A binder for this DUF2218 domain-containing protein from Pseudomonas faced a chemically mixed surface. The largely helical site set acidic and basic side chains beside histidines and nonpolar groups, so covering it meant stripping water from charges that then needed new partners.

Target sequence: MTISTARITTATPSRYITRLCKHWGHKFEVTFDEQKGLIQFPAGTCQLEAQDGVLLAKIEFPSEDLEKMEEVVADHLQRMGSGEALIIEWARA

Starting nanobody (VHH): EVQLVESGGGVVQPGRSLRLSCAASGFLENKYFIHWVRQAPGKGLEWIGNITRRGKTYYNPSLKSLVTISRDDSTNTLYLQMNSLRAEDTAIYYCARGDPDNILWPIDGFDYWGKGTLVTVSS

The predicted pose of the binder on its target:
């Protein structure tokens, strides 16, 4: 299992957590509130945390899957905003 | 009507290059994840790579040095550039549309497929 993280500047981090977790809650096991989210995929996890002006995203997957999941999570976060252009840069641990 | 049409296949000598095209109609390719997949005679489907809604490309690691995927939004067409072709690259080449919610891009989750274009690498 390999960890990748992104620190995403946004005025509405809780909105992204709520929207993404509701979206994927129909397909995966999800727990969330306005400050934190956890999405449990078959092969790994996505954790979300709201801080002041920042959304923290942390994914953990087998190394062979991590690049694909970085793009899948970034793509979905981008779609959850109402016209806000997110800069999402992943850092591997 | 959603359609994907591959073209550019044919017989080519080993060591040569070939560019395949995938023309979309009924949808815009930049709104989906679009994949190239191939099937060699008697073999299963092999994922080659994709281009995402954000325009990023990802490749099967075993093929990464041999292929390049690109997209022309003005013509709604996806391309697969293949270099240094070998006999083992003989296959039917498909483009297919992927649902963004099908994580890890499983081939059995692609919802629309072209009919394929045959590439034969032979001297």
């Amino acid at each position: 299992m390999t960890i990748s993280t992104a620190r995403i500047t946004t005025a509405t981090p809780s909105r992204y957590i709520t929207r993404l977790c509701k979206h994927w809650g129909h397909k995966f096991e999800v727990t969330f509130d306005e400050q934190k989210g956890l999405i449990q995929f078959p092969a790994g996890t996505c954790q979300l945390e709201a801080q002041d002006g920042v959304l923290l995203a942390k994914i953990e997957f087998p190394s062979e899957d991590l690049e694909k999941m970085e793009e899948v999570v970034a793509d979905h976060l981008q779609r959850m905003g109402s016209g806000e252009a997110l800069i999402i840069e992943w850092a591997r641990a | 009507e959603v359609q994907l049409v591959e073209s550019g296949g044919g017989v080519v000598q080993p060591g040569r290059s070939l560019r395949l095209s995938c023309a979309a109609s009924g949808f815009l390719e930049n709104k989906y994840f679009i994949h190239w997949v191939r099937q060699a005679p008697g073999k299963g489907l092999e994922w080659i790579g994709n281009i995402t809604r954000r325009g990023k490309t990802y490749y099967n690691p075993s093929l990464k040095s041999l292929v390049t995927i690109s997209r022309d939004d003005s013509t709604n067409t996806l391309y697969l550039q293949m270099n240094s072709l070998r006999a083992e690259d003989t296959a039917i080449y498909y483009c297919a549309r992927g649902d963004p919610d099908n994580i890890l891009w499983p081939i059995d989750g692609f919802d629309y497929w072209g009919k394929g274009t045959l590439v034969t690498v032979s001297s």

Numbering ran sequentially along each chain, not by an antibody scheme. All structures and binding outcomes were computed predictions, and none was measured.

At the start, the binder's CDR2 loop faced target E67, E71, D75 and R79, with F33 of CDR1 alongside. CDR3 reached from target H23 and K27 to K68, M69 and V72. Each candidate was made by mutating the running best, initially this design.

The variant combining D101T, I103Y and L104H in CDR3 was predicted to bind far worse. Binder D101 had hydrogen-bonded to target H23, W24 and H76, while I103 and L104 had both rested against target M69. The candidate could not be placed reliably on the target, and no single mutation could be blamed.

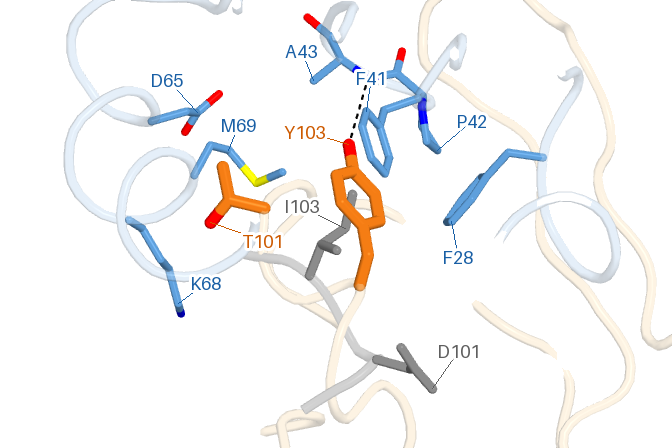
I103Y and D101T are shown with target residues including F28, F41 and M69, with old side chains gray, new ones orange and the target blue. In every panel, a dashed line is a polar contact in that particular model; the text follows the consensus of the predictions, so the two can differ.

Against the target, L104Y alone was computed to perform far worse than the running best. The leucine had fitted against target D65, K68 and M69. A larger, rigid ring may not have suited that space, although there was no dependable model of the complex to check.

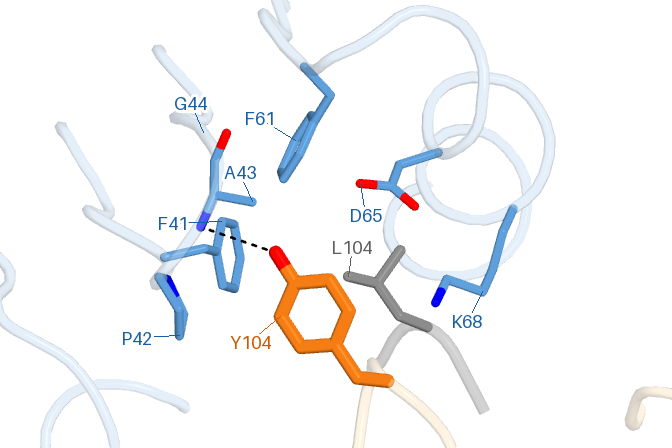
L104Y is shown with target residues including P42, D65 and K68.

With R54P in CDR2, the binder was expected to hold the target far more loosely. The arginine had formed a salt bridge with target E71 and touched D75. The new arrangement was uncertain, but proline carries no charge and restricts the backbone, and either could have hurt.

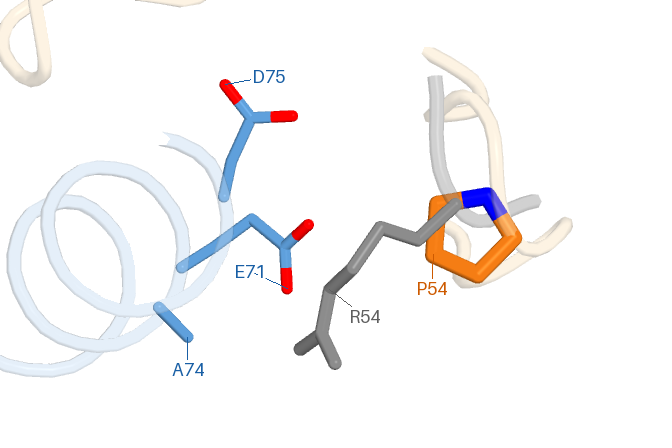
R54P is laid onto the earlier design's pose beside target E71, A74 and D75.

R53T, also in CDR2, produced looser predicted binding than the running best. The arginine had paired with target D75 while lying against the like-charged R79. No trustworthy pose emerged for threonine, but the result suggested that arginine's salt bridge and packing outweighed that repulsion.

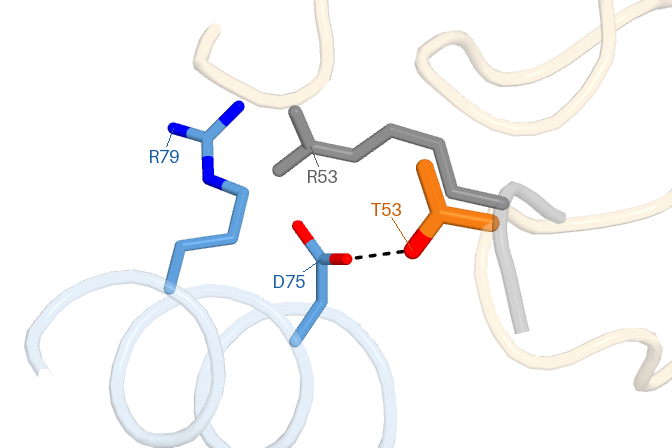
R53T is shown with target D75 and R79.

For Y58F in CDR2, the computed verdict was strongly stabilizing for binding, and this candidate became the running best. Tyrosine had lain against target E67 and E71 and hydrogen-bonded to E71. Phenylalanine gave up that bond, kept the packing and also reached target K68. Nearby, binder K56 gained a salt bridge to target E67, and binder R54 settled against E71. Removing the hydroxyl perhaps let the whole loop sit more closely on the helix.

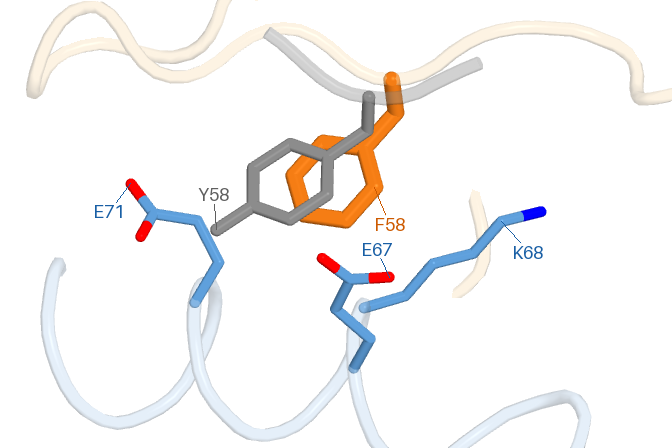
Y58F is shown with target E67, K68 and E71.

The R54W variant, built on Y58F, was predicted to bind far worse. Arginine had touched target A74 and formed a salt bridge with E71, whereas tryptophan met only target Q78. Together with the proline result, this suggested that the position needed a positive charge within reach of E71.

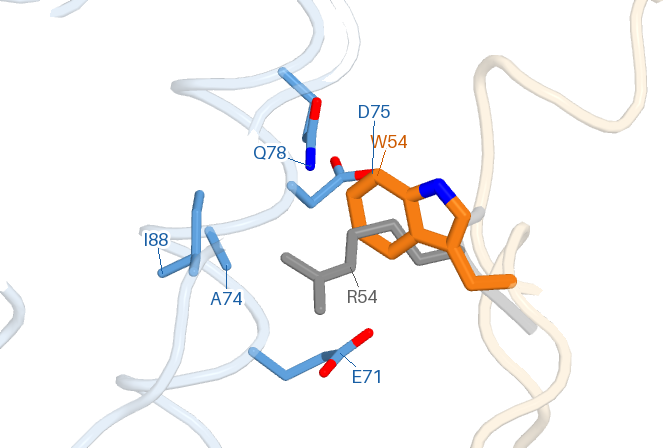
R54W is shown with target residues including E71, A74 and Q78.

The candidate with F33S, D101K and L104F performed far below the running best in the calculations. It removed a ring from beside target D75, reversed the charge facing target H23, W24 and H76, and enlarged the side chain next to target M69. Any of these could have mattered, and the binding geometry remained unresolved.

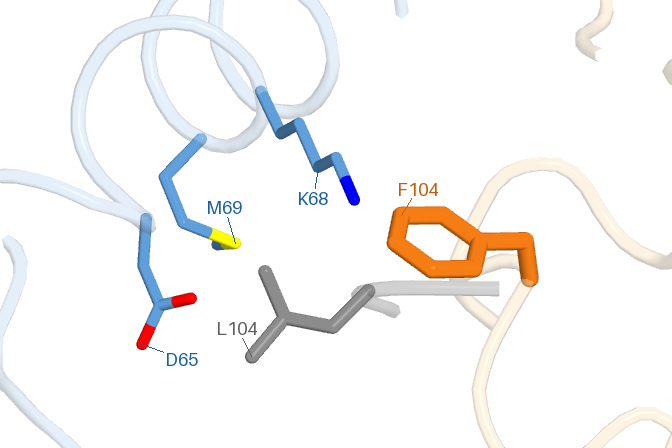
L104F is laid onto the earlier design's pose beside target D65, K68 and M69.

With F33Y in CDR1, the binder was expected to bind about as before, and the mutation was not kept. The ring still lay against target D75, and its new hydroxyl hydrogen-bonded to that residue. Such a bond may only have repaid the cost of taking both groups away from water.

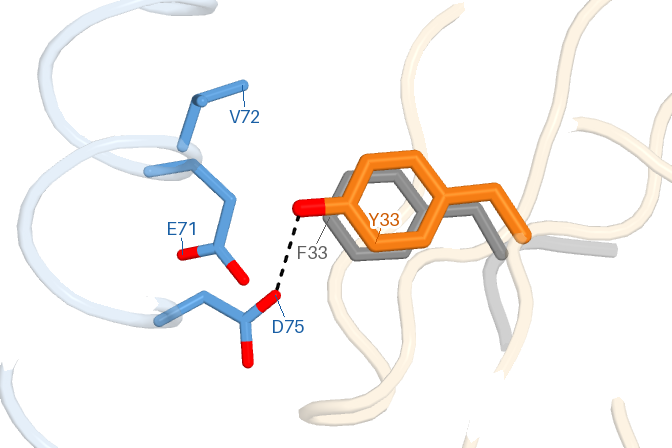
F33Y is shown with target E71, V72 and D75.

L104E produced looser modelled binding than the running best. Glutamate gave up leucine's contacts with target D65, K68 and M69 and only grazed P42. Binder I103 gained a backbone hydrogen bond with target K68, but binder W105 lost contact with target V72. The lost packing plausibly outweighed the added bond.

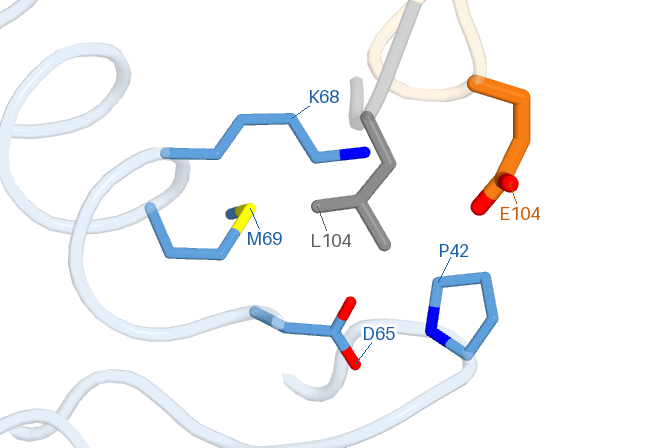
L104E is shown with target P42, D65, K68 and M69.

For L104Y, now on the Y58F background, the predicted effect on binding was strongly destabilizing. Tyrosine lay against target P42 instead of leucine's partners. Binder D101 lost its hydrogen bond to target W24, and binder W105 left target V72, suggesting that accommodating the ring disturbed the rest of CDR3.

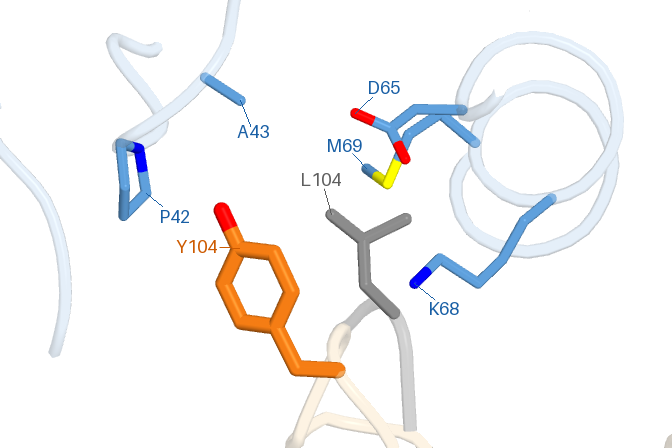
L104Y is shown with target residues including P42, K68 and M69.

The variant carrying K31D, L104F and W105F was predicted to bind far worse. In CDR1, D31 removed a positive charge near target R79 and made a backbone hydrogen bond with it. In CDR3, F104 touched target A43 and D65 but lost K68 and M69, while the smaller F105 kept K68 and lost V72. Poorer CDR3 packing was a plausible cause, though the mutations were not separated here.

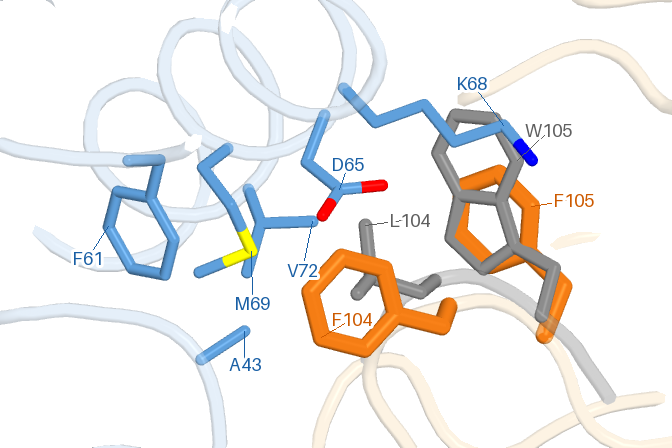
L104F and W105F are shown with target residues including A43, D65, K68 and V72.

Against the target, D101G was computed to fare far worse than the running best. Glycine had no side chain to replace the carboxylate facing target H23, W24 and H76, and it may also have made the loop more flexible. Although no reliable pose was obtained, this single mutation pointed to the aspartate as an anchor.

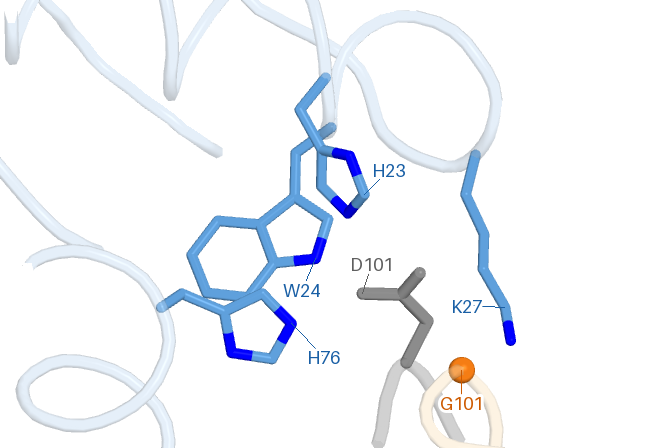
D101G is laid onto the earlier design's pose beside target H23, W24, K27 and H76.

With F33Y, L104Y and W105F together, the binder was expected to attach far more loosely. Y33 hydrogen-bonded to target D75, but Y104 shifted to target P42 and A43, and F105 lacked tryptophan's contact with target V72. Binder D99 and D101 gained salt bridges to target K27, while D101 and N102 lost hydrogen bonds to it. The new charge pairs apparently could not make up for the rearranged loop.

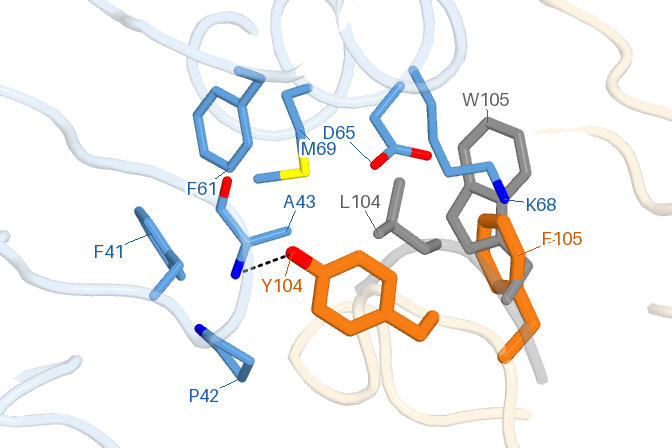
L104Y and W105F are shown with target residues including P42, A43 and K68.

E29L, F33Y and L104E together produced far tighter predicted binding, and all three were carried into the new running best. L29 in CDR1, like the glutamate before it, made no lasting target contact. Y33 hydrogen-bonded to target D75, and E104 only brushed target P42 and K68. Binder R53 gained a hydrogen bond to target H76, and I103 a backbone one with target K68. Meanwhile, binder D101 lost its backbone bond with target K27, and W105 its contact with target V72.

These contacts did not explain so large a gain. Alone, F33Y had been neutral and L104E unfavorable, so either E29L acted indirectly or the mutations depended on one another.

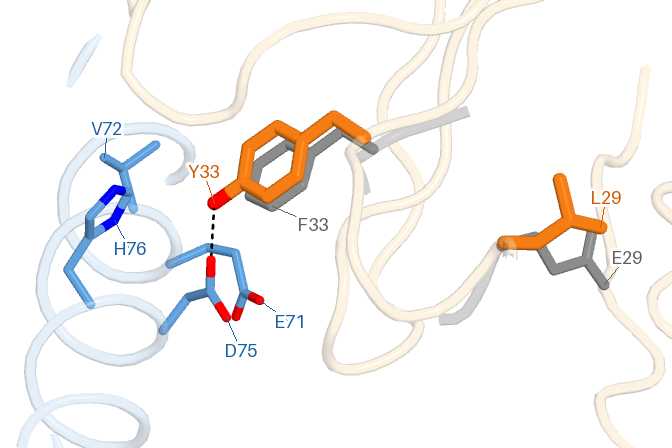
F33Y and E29L are shown with target E71, V72, D75 and H76.

For R53Y, K56N and F58Q in CDR2, the computed verdict was a large destabilization of binding. The mutations removed the positive partners of target D75 and E67, along with the ring covering target E67, K68 and E71. The complex could not be modelled with confidence, but a poorer match to this acidic surface was a reasonable inference.

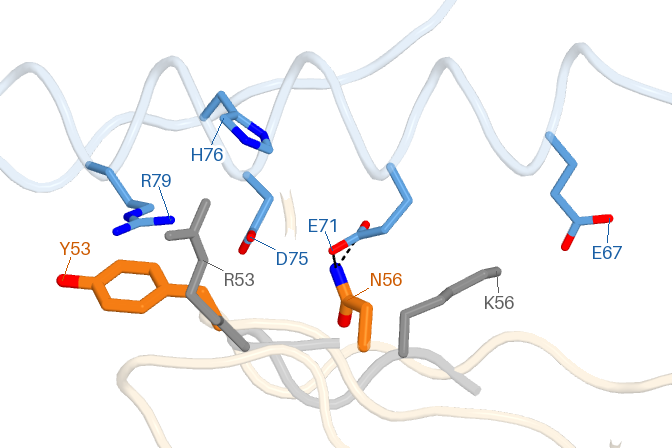
R53Y and K56N are shown with target residues including E67, E71 and D75.

The K31D variant was predicted to bind better and became the running best. Lysine had placed a positive charge near target R79, and aspartate turned that likely repulsion into a salt bridge. Binder N30 added a backbone hydrogen bond with R79, although binder R53 lost its bond to target H76. The earlier candidate containing K31D had therefore probably suffered from its CDR3 mutations, though its background also differed.

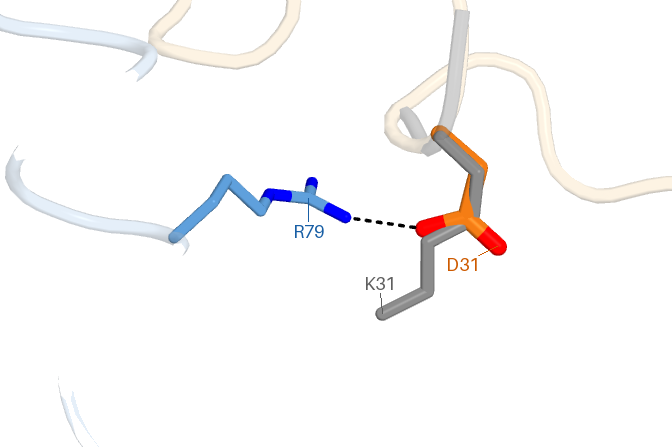
K31D is shown with target R79.

Against the target, the candidate with D31I, F58H and N102Q performed far worse than the running best in the predictions. Isoleucine lost the salt bridge to target R79. Histidine stayed against target K68 and E71, but neither it nor binder K56 still packed against E67. In CDR3, the longer glutamine scarcely met target K27, to which asparagine had hydrogen-bonded. All three loops lost something, so the cost could not be apportioned.

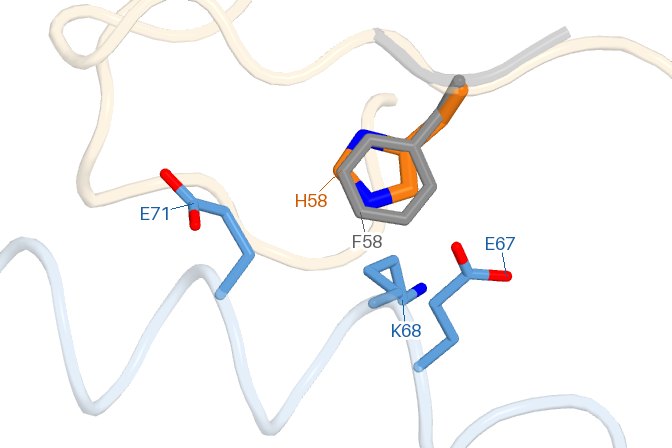
F58H is shown with target E67, K68 and E71.

The best design overall carried E29L, K31D, F33Y, Y58F and L104E. It was predicted to bind far better than the start, with a confidently modelled interface.

Final sequence: EVQLVESGGGVVQPGRSLRLSCAASGFLLNDYYIHWVRQAPGKGLEWIGNITRRGKTFYNPSLKSLVTISRDDSTNTLYLQMNSLRAEDTAIYYCARGDPDNIEWPIDGFDYWGKGTLVTVSS

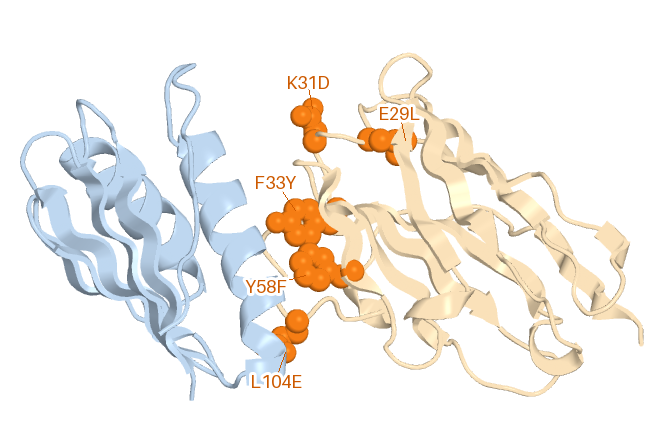
The final complex is shown with the target pale blue, the binder pale orange and the side chains that differ from the start as orange spheres.

The predictions favored a binder that matched the target's charges locally. Positive side chains at binder positions 53, 54 and 56 paired with target D75, E71 and E67, respectively, and an acid at binder position 31 answered target R79. Binder D101 bonded to target H23, W24 and H76, with N102 beside it engaging target K27. Packing came from phenylalanine, preferred to tyrosine, at binder position 58, along with I103 and W105, though the latter two were never mutated alone. Position 33 accepted either phenylalanine or tyrosine against target D75.

The predictions disfavored replacing binder R53, R54 or D101, and every candidate with an aromatic ring at position 104 fared far worse. Leucine there was preferred to glutamate in a direct comparison, and glutamate was favored only in the company of E29L and F33Y.